# Fitting a minibinder to phosphinothricin N-acetyltransferase

A protein surface that mixes exposed aromatic rings with charged side chains poses a double problem. A binder must cover the rings with nonpolar groups while leaving the neighboring charges either paired or in water. The site considered here, on phosphinothricin N-acetyltransferase from Actinomycetes, was of this kind, with tryptophan and proline set among acidic residues and arginine.

Target sequence: MPDIAVRPAWPDDLPQIASIYDHYVRSTTVTLEETPPDRAGWSKRYWSLAERGLPFFVAELNGRVAGYAYCAPWKTRSAYRYCVEESIYLAPWATGRRIGGVLLDRTLEECARIGMREVIAVLTMAPDVVDSNSFRLHRSRGFDVAGRLSGVGVKHGTTVDTVIMQRTLSEGFDTNRAESIDRPRVHA

Starting 64-residue minibinder: MEQFKKDMRELKQLAQNGDFEAFKKLTMEVFEKPGWSLDPDDEEIRKDLAEAISLYLKRKAEAQ

Predicted starting complex, target first:
């Protein structure tokens, strides 16, 4: 096994992170972003996540960034404060489910530590495709399909689906301290 | 190397003074300098950067 190290992302990682994402933006449909963020865009993303205390990790292989993963708020309304969307991308030269798994495990561990309850993965898949490396990775880490949105995206002249996968992080975590809302039952 | 240490001292001062936009700007400029790279085995350099960022985050939270 090559030496894989997962650690927090730092500002000096951003050029390599940007290069990884740029590949997927320009050459694939796995992200529906069509213009890669520039330097200012990545700086803004980095500082926004850091100031929120949200995970942003890199996987290092022999001194190079082999992949990255981070979480962002699922939606901006405060009622979603315990739900995050994770993003994970591997450098093309470092493809393999082991690196993706190590990154995802570390990211989920940190999400649990900081009190997140739900983690969303949003996958792009061609119509009729029911399986992918990303899908298998997420299924292996306890994500279940929450929905499939047919034909909602178009990129490189190709219509694509969005598959929403979800993992609940309540196992082993004391959720009794979470705010609860009691609602009266209404019988008809 | 000597320039990096000077930049880390300046970053810490900017964080201390609450000069948050200048902190972020300098941080990003450090990684644009020609010939700059982190040796994966140079943990002292990474530690200095981590300390500066930690101070920034602490001061930013205090300013809210």
């Amino acid at each position: 096994m090559p030496d894989i190290a997962v650690r927090p992302a730092w500002p000096d990682d951003l050029p390599q992170i940007a290069s990884i994402y740029d590949h997927y933006v320009r050459s694939t449909t796995v992200t529906l972003e069509e213009t890669p963020p520039d330097r200012a865009g990545w700086s803004k993303r980095y500082w926004s996540l850091a100031e929120r205390g949200l995970p942003f990790f890199v996987a290092e292989l022999n001194g190079r960034v082999a992949g990255y993963a981070y979480c962002a708020p699922w939606k901006t309304r405060s009622a979603y404060r315990y739900c995050v969307e994770e993003s994970i991308y591997l450098a093309p030269w470092a493809t393999g489910r082991r690196i993706g798994g190590v990154l995802l495990d570390r990211t989920l561990e940190e999400c649990a530590r900081i009190g997140m309850r739900e983690v969303i993965a949003v996958l792009t898949m061609a119509p009729d495709v029911v399986d992918s490396n990303s899908f298998r990775l997420h299924r292996s880490r306890g994500f279940d399909v929450a929905g499939r949105l047919s034909g909602v995206g178009v990129k490189h002249g190709t219509t694509v689906d969005t598959v929403i996968m979800q993992r609940t992080l309540s196992e082993g975590f004391d959720t009794n301290r979470a705010e609860s809302i009691d609602r009266p039952r209404v019988h008809a | 190397m000597e320039q990096f240490k000077k930049d880390m001292r300046e970053l810490k001062q900017l964080a201390q003074n609450g000069d948050f936009e200048a902190f972020k700007k300098l941080t990003m400029e450090v990684f644009e300098k020609p010939g700059w790279s982190l040796d994966p085995d140079d943990e002292e350099i990474r530690k200095d950067l981590a300390e500066a960022i930690s101070l920034y985050l602490k001061r930013k939270a205090e300013a809210q």

In the starting model, binder helices 2 and 4 covered the target's Trp10, Pro11 and Trp47, while helix 3 lay beside the target's Asp12. All structures, and all gains, losses and ties described here, were computed rather than measured. Each variant was built from, and compared with, the best design up to that point, called the working design.

## 1. Leu38Asn + Arg46Asp + Ala50Met

The variant Leu38Asn + Arg46Asp + Ala50Met was predicted to bind more weakly and was set aside. Originally, binder Leu38 rested against target Asp12, binder Arg46 formed salt bridges with target Asp12 and Glu60, and binder Ala50 touched target Trp10. The variant could not be placed reliably on the target. An aspartate facing those carboxylates plausibly turned attraction into repulsion, although the effects of the three mutations could not be separated.

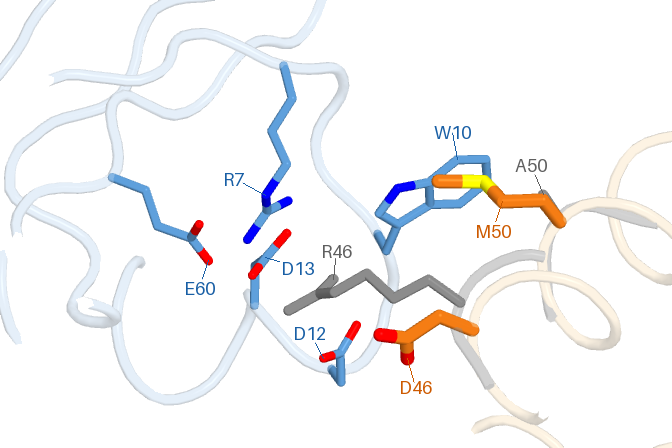
Arg46Asp and Ala50Met overlaid on the earlier pose, with old side chains in gray, new ones in orange, and target Arg7, Trp10, Asp12, Asp13 and Glu60 in blue. Throughout, dashed lines are the polar contacts of just the one model drawn; the discussion ignores those that don't recur across predictions.

## 2. Leu38Glu

Leu38Glu improved predicted binding and entered the working design. The leucine in helix 3 had contacted target Asp12, whereas the glutamate had no lasting partner on the target. Binder Lys60 also lost its salt bridge to target Glu51. These contacts did not explain the gain, though a water-exposed position may have suited a charged side chain better than a greasy one.

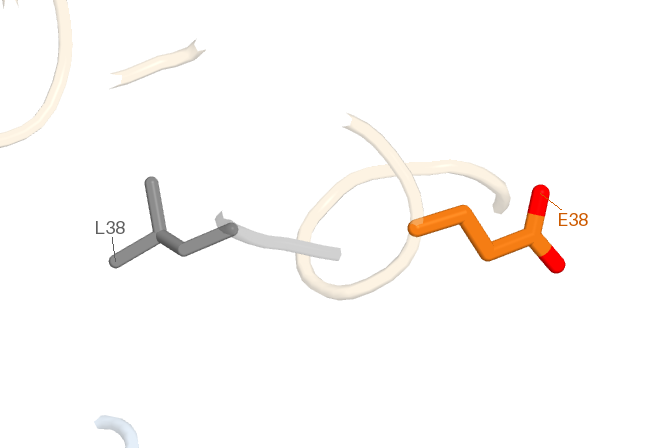
Leu38Glu, with the old binder overlaid on the new pose and no target residue near enough to show.

## 3. Trp36Phe

Trp36Phe was expected to hurt binding, so the tryptophan stayed. In helix 3, it had both leaned on target Asp12 and donated a hydrogen bond to it. With phenylalanine, no dependable bound arrangement emerged. Phenylalanine is smaller and lacks the indole NH, so either the lost surface or the lost donor could have mattered.

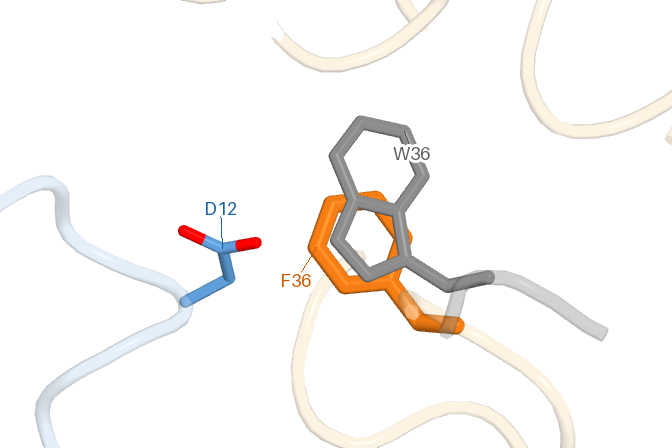
Trp36Phe beside target Asp12.

## 4. Met28Leu

With Met28Leu, predicted binding was essentially unchanged, and the mutation was not adopted. Leucine met target Ser43 from helix 2 as methionine had, although neighboring binder Thr27 lost its contact with target Trp47. Either medium-sized nonpolar side chain apparently served here.

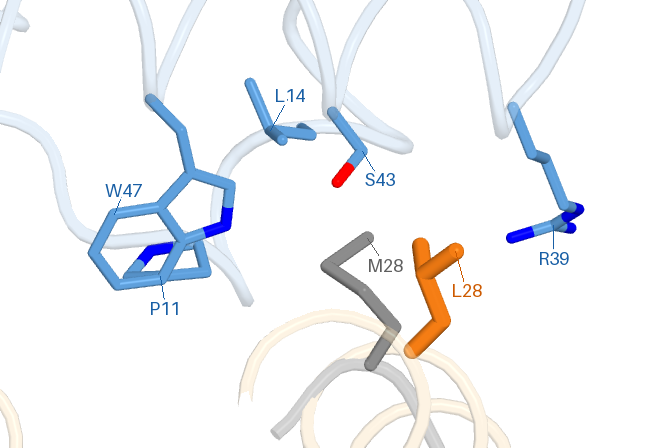
Met28Leu among target Pro11, Leu14, Arg39, Ser43 and Trp47.

## 5. Glu29Asp

Glu29Asp was predicted to bind about as well as the working design, which kept its glutamate. That helix 2 residue had made no persistent contact, while the shorter aspartate formed a salt bridge with target Arg39. An exposed ion pair often gains little over the hydration it replaces, which may explain why this one brought no clear benefit.

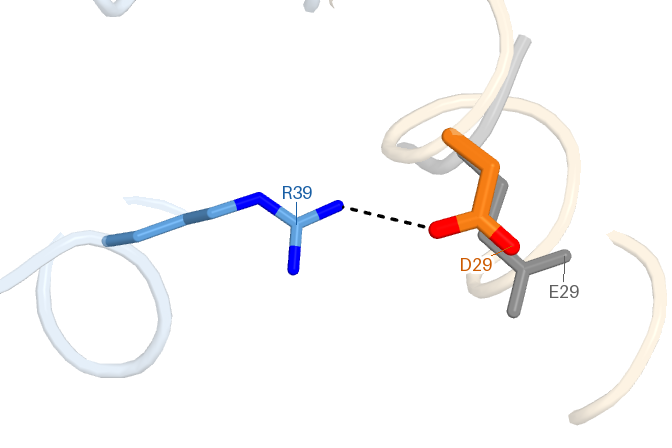
Glu29Asp near target Arg39.

## 6. Pro40Lys

The Pro40Lys variant was predicted to bind more tightly and became the working design. The proline in helix 3 had no stable target contact at this stage, and the lysine only grazed target Asp12. Binder Thr27 meanwhile loosened from target Trp47. A positive charge near the acidic surface may have helped, as may freeing the backbone from proline's ring, but so light a contact could not settle the cause.

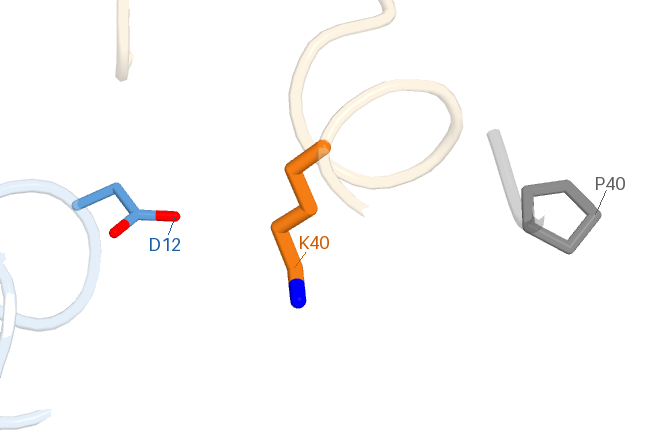
Pro40Lys near target Asp12, with the old binder overlaid on the new pose.

## 7. Phe31Tyr + Ile45Tyr + Leu57Lys

Phe31Tyr + Ile45Tyr + Leu57Lys greatly reduced predicted binding and was discarded. Binder Phe31 had covered target Pro11 and Asp12, and binder Leu57 had lain against target Trp47, Ala50 and Glu51. Binder Ile45 had no regular partner. The variant's position on the target was uncertain. Adding polar groups at two nonpolar contact positions was a likely cost, but no single mutation could be blamed.

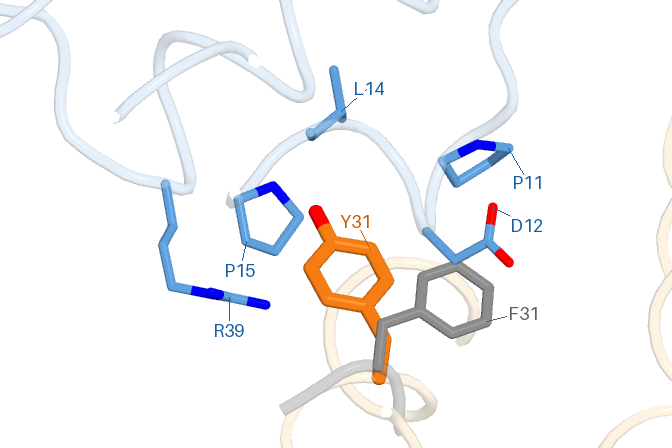
Phe31Tyr with target Pro11, Asp12, Leu14, Pro15 and Arg39.

## 8. Leu57Phe

Leu57Phe was expected to hurt binding severely, and leucine was retained. The ring reached the same target residues from helix 4, namely Trp47, Ala50 and Glu51. However, binder Ile53 lost its packing against target Trp47, as did binder Tyr56 against target Glu51. A new salt bridge from binder Lys24 to target Glu51 and a contact from binder Leu49 to target Asp12 did not compensate. The bulkier ring probably disturbed the fit of its neighbors.

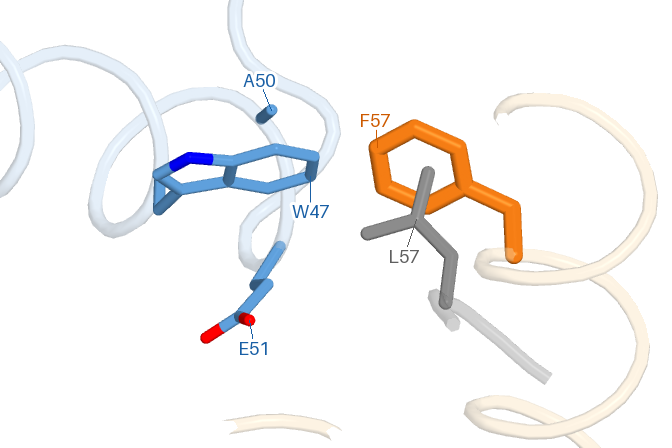
Leu57Phe against target Trp47, Ala50 and Glu51.

## 9. Phe31Asn + Arg46Leu + Leu49Trp

The combination Phe31Asn + Arg46Leu + Leu49Trp was predicted to bind much more weakly and was dropped. Binder Asn31 hydrogen-bonded to the backbone of target Pro11 and Asp12, but no ring now covered the proline. Binder Leu46 touched target Arg7 and could not replace the salt bridge to Asp12. Binder Trp49 kept leucine's contact with target Trp10, reached Pro11 and hydrogen-bonded to Asp12. Taken together, the new interactions seemed a poor exchange for aromatic packing and a charge pair.

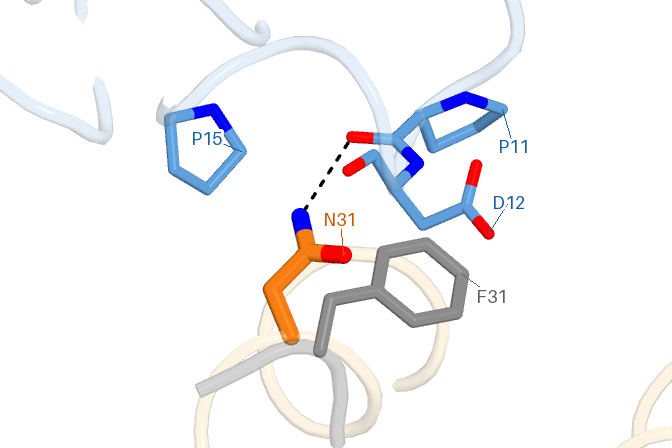
Phe31Asn beside target Pro11, Asp12 and Pro15.

## 10. Phe31Trp

Predicted binding was reduced by Phe31Trp, which was not kept. The indole preserved phenylalanine's contacts with target Pro11 and Asp12 and extended to Pro15. The contacts alone therefore did not account for the loss. The shape of the ring may have mattered more than its reach.

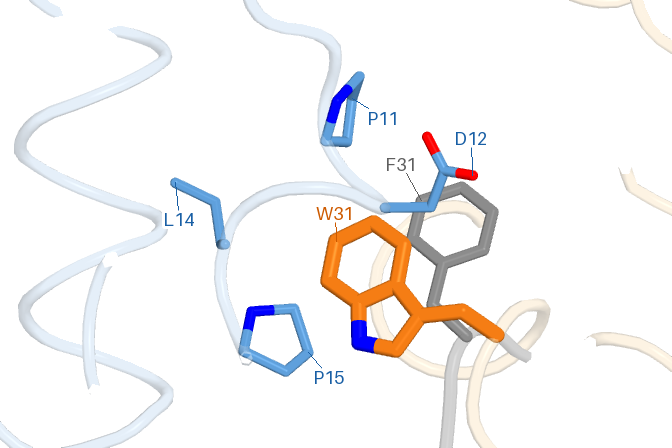
Phe31Trp with target Pro11, Asp12, Leu14 and Pro15.

## 11. Tyr56Thr

Tyr56Thr sharply reduced predicted binding and was rejected. From helix 4, the tyrosine had rested against target Trp47 and Glu51 and hydrogen-bonded to the latter. The threonine variant yielded no trustworthy model of the complex. Threonine also carries a hydroxyl, but it was probably too short to reach the carboxylate or cover the tryptophan.

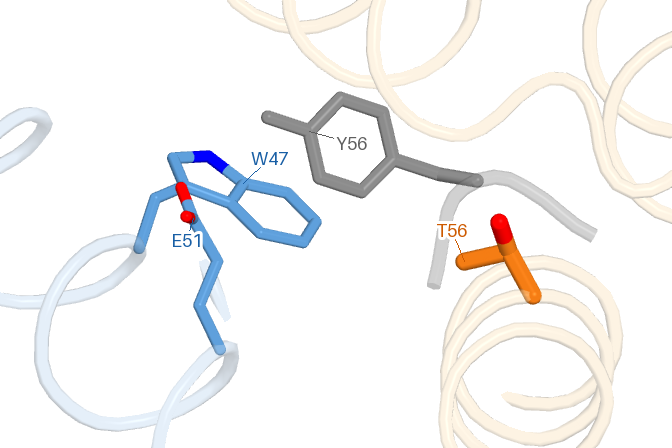
Tyr56Thr near target Trp47 and Glu51.

## 12. Glu29Asp + Leu49Ala + Tyr56Leu

Glu29Asp + Leu49Ala + Tyr56Leu was predicted to bind far more weakly, leaving the working design as it was. The binder sat differently on the target. Its Ala49 still touched target Trp10 and its Asp29 found no steady partner, while its Leu56 lost all of tyrosine's interactions with target Trp47 and Glu51. Since Glu29Asp alone had been neutral, suspicion fell on the other two mutations, and losing the tyrosine had already been costly in variant 11.

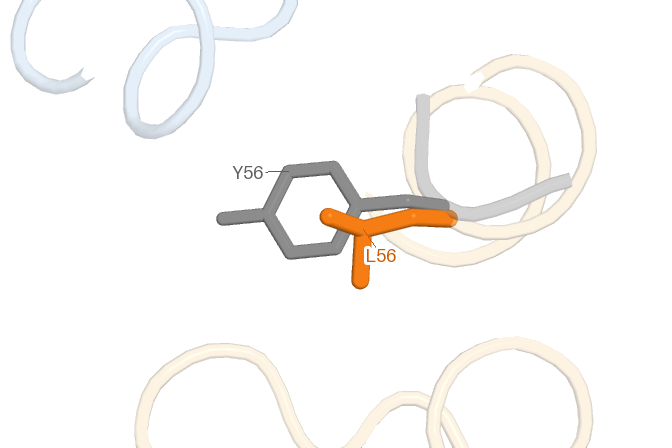
Tyr56Leu, with the old binder overlaid on the new pose and no target residue within drawing range.

## 13. Thr27Ser + Ala50Gly + Ser54Glu

Thr27Ser + Ala50Gly + Ser54Glu was expected to help binding, and all three mutations were carried forward. Binder Thr27 had only brushed target Trp47, and serine made no lasting contact. Binder Gly50 touched target Trp10 more lightly than alanine had, while binder position 54 had no stable partner before or after. The contacts offered no clear explanation. Smaller side chains may have let the helices settle around the tryptophans, but the gain belonged to the set as a whole.

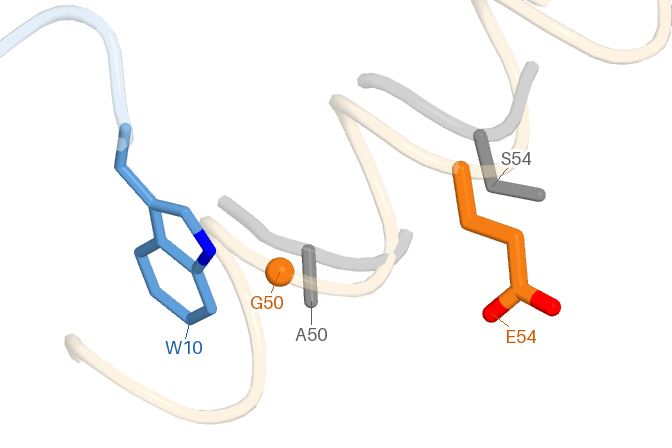
Ala50Gly and Ser54Glu, shown with target Trp10.

## 14. Phe31Met

With Phe31Met, predicted binding fell steeply, so phenylalanine remained. Its ring had lain over target Pro11 and Asp12, whereas the methionine variant had no well-defined bound position. Aromatic faces stack favorably on proline rings, and a flexible chain was apparently no substitute despite being nonpolar.

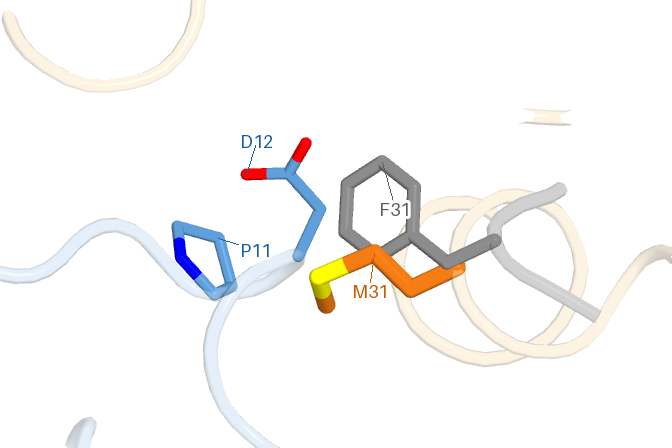
Phe31Met overlaid on the earlier pose, beside target Pro11 and Asp12.

## 15. Trp36Tyr + Ile53Val + Lys60Arg

The variant Trp36Tyr + Ile53Val + Lys60Arg was predicted to bind much more weakly and was not adopted. Binder Tyr36 stayed against target Asp12 and hydrogen-bonded to it, binder Val53 still met target Trp10, Pro11 and Trp47, and binder Arg60 added a salt bridge to target Glu51, as did binder Lys24.

Elsewhere, binder Arg46 and Leu49 came away from target Trp10, and binder Leu57 from target Trp47. Binder Arg46 also approached the like charge of target Arg7. These conservative mutations together seemed to loosen helix 4 from the tryptophans.

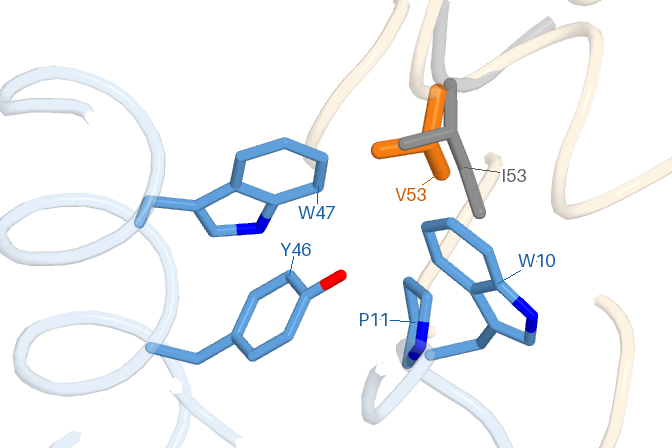
Ile53Val among target Trp10, Pro11, Tyr46 and Trp47.

## 16. Asp39Ala + Leu57Phe + Lys60Arg

Asp39Ala + Leu57Phe + Lys60Arg was expected to hurt binding greatly and was discarded. Binder position 39 had no consistent contact in either form. Binder Phe57 kept target Ala50 but traded Trp47 and Glu51 for target Pro8, Tyr46 and Phe56, and binder Arg60 hydrogen-bonded to the backbone of target Glu51.

The binder shifted, and among other changes its Met28 moved from target Ser43 to Trp47, its Glu21 neared the like-charged target Glu51, and its Arg46 lost the salt bridge to target Asp12. The result was consistent with Leu57Phe alone, though the other mutations may have contributed.

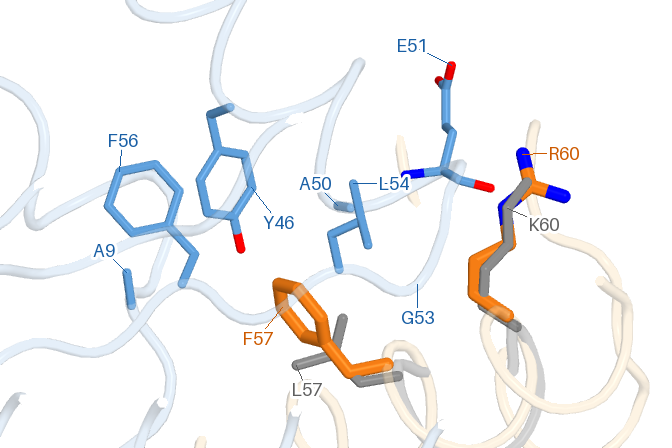
Leu57Phe and Lys60Arg near target Tyr46, Ala50, Glu51 and Phe56, with the old binder overlaid on the new pose.

## What the predictions favored

The best design was variant 13, which carried Thr27Ser + Leu38Glu + Pro40Lys + Ala50Gly + Ser54Glu. It was predicted to bind far more tightly than the start, and its interface was modelled with confidence.

Final sequence: MEQFKKDMRELKQLAQNGDFEAFKKLSMEVFEKPGWSEDKDDEEIRKDLGEAIELYLKRKAEAQ

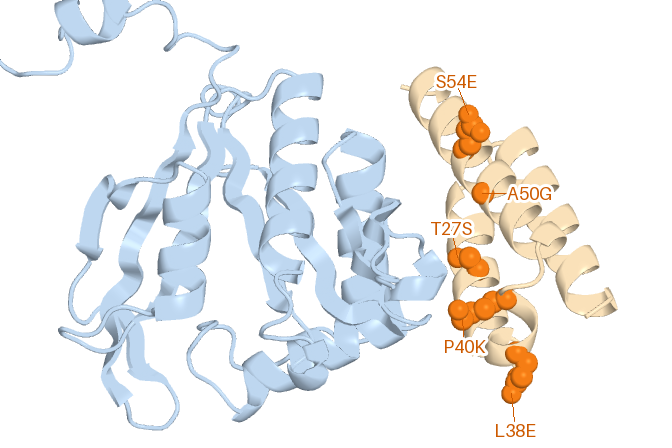
The final complex, with the target in pale blue, the binder in pale orange and side chains that differ from the start as orange spheres.

The gains came at the margins of the interface, and the predictions favored preserving its center. On binder helix 4, that meant aliphatic Leu49, Ile53 and Leu57 across the target's Trp10, Pro11 and Trp47. It also meant binder Tyr56 to join target Trp47 and Glu51, and a positive binder Arg46 to pair with target Asp12. On helix 2, Phe31 was preferred over every replacement tried against target Pro11, while binder Phe23 and Lys24 flanked target Trp47 and binder Glu32 paired with target Arg39. Binder position 28 accepted methionine or leucine, and position 36 did best with tryptophan.

The predictions argued against putting a bulky ring at binder position 57, removing the ring at position 31 or 56, or accepting new hydrogen bonds and salt bridges at the expense of close packing on the target's proline and tryptophans.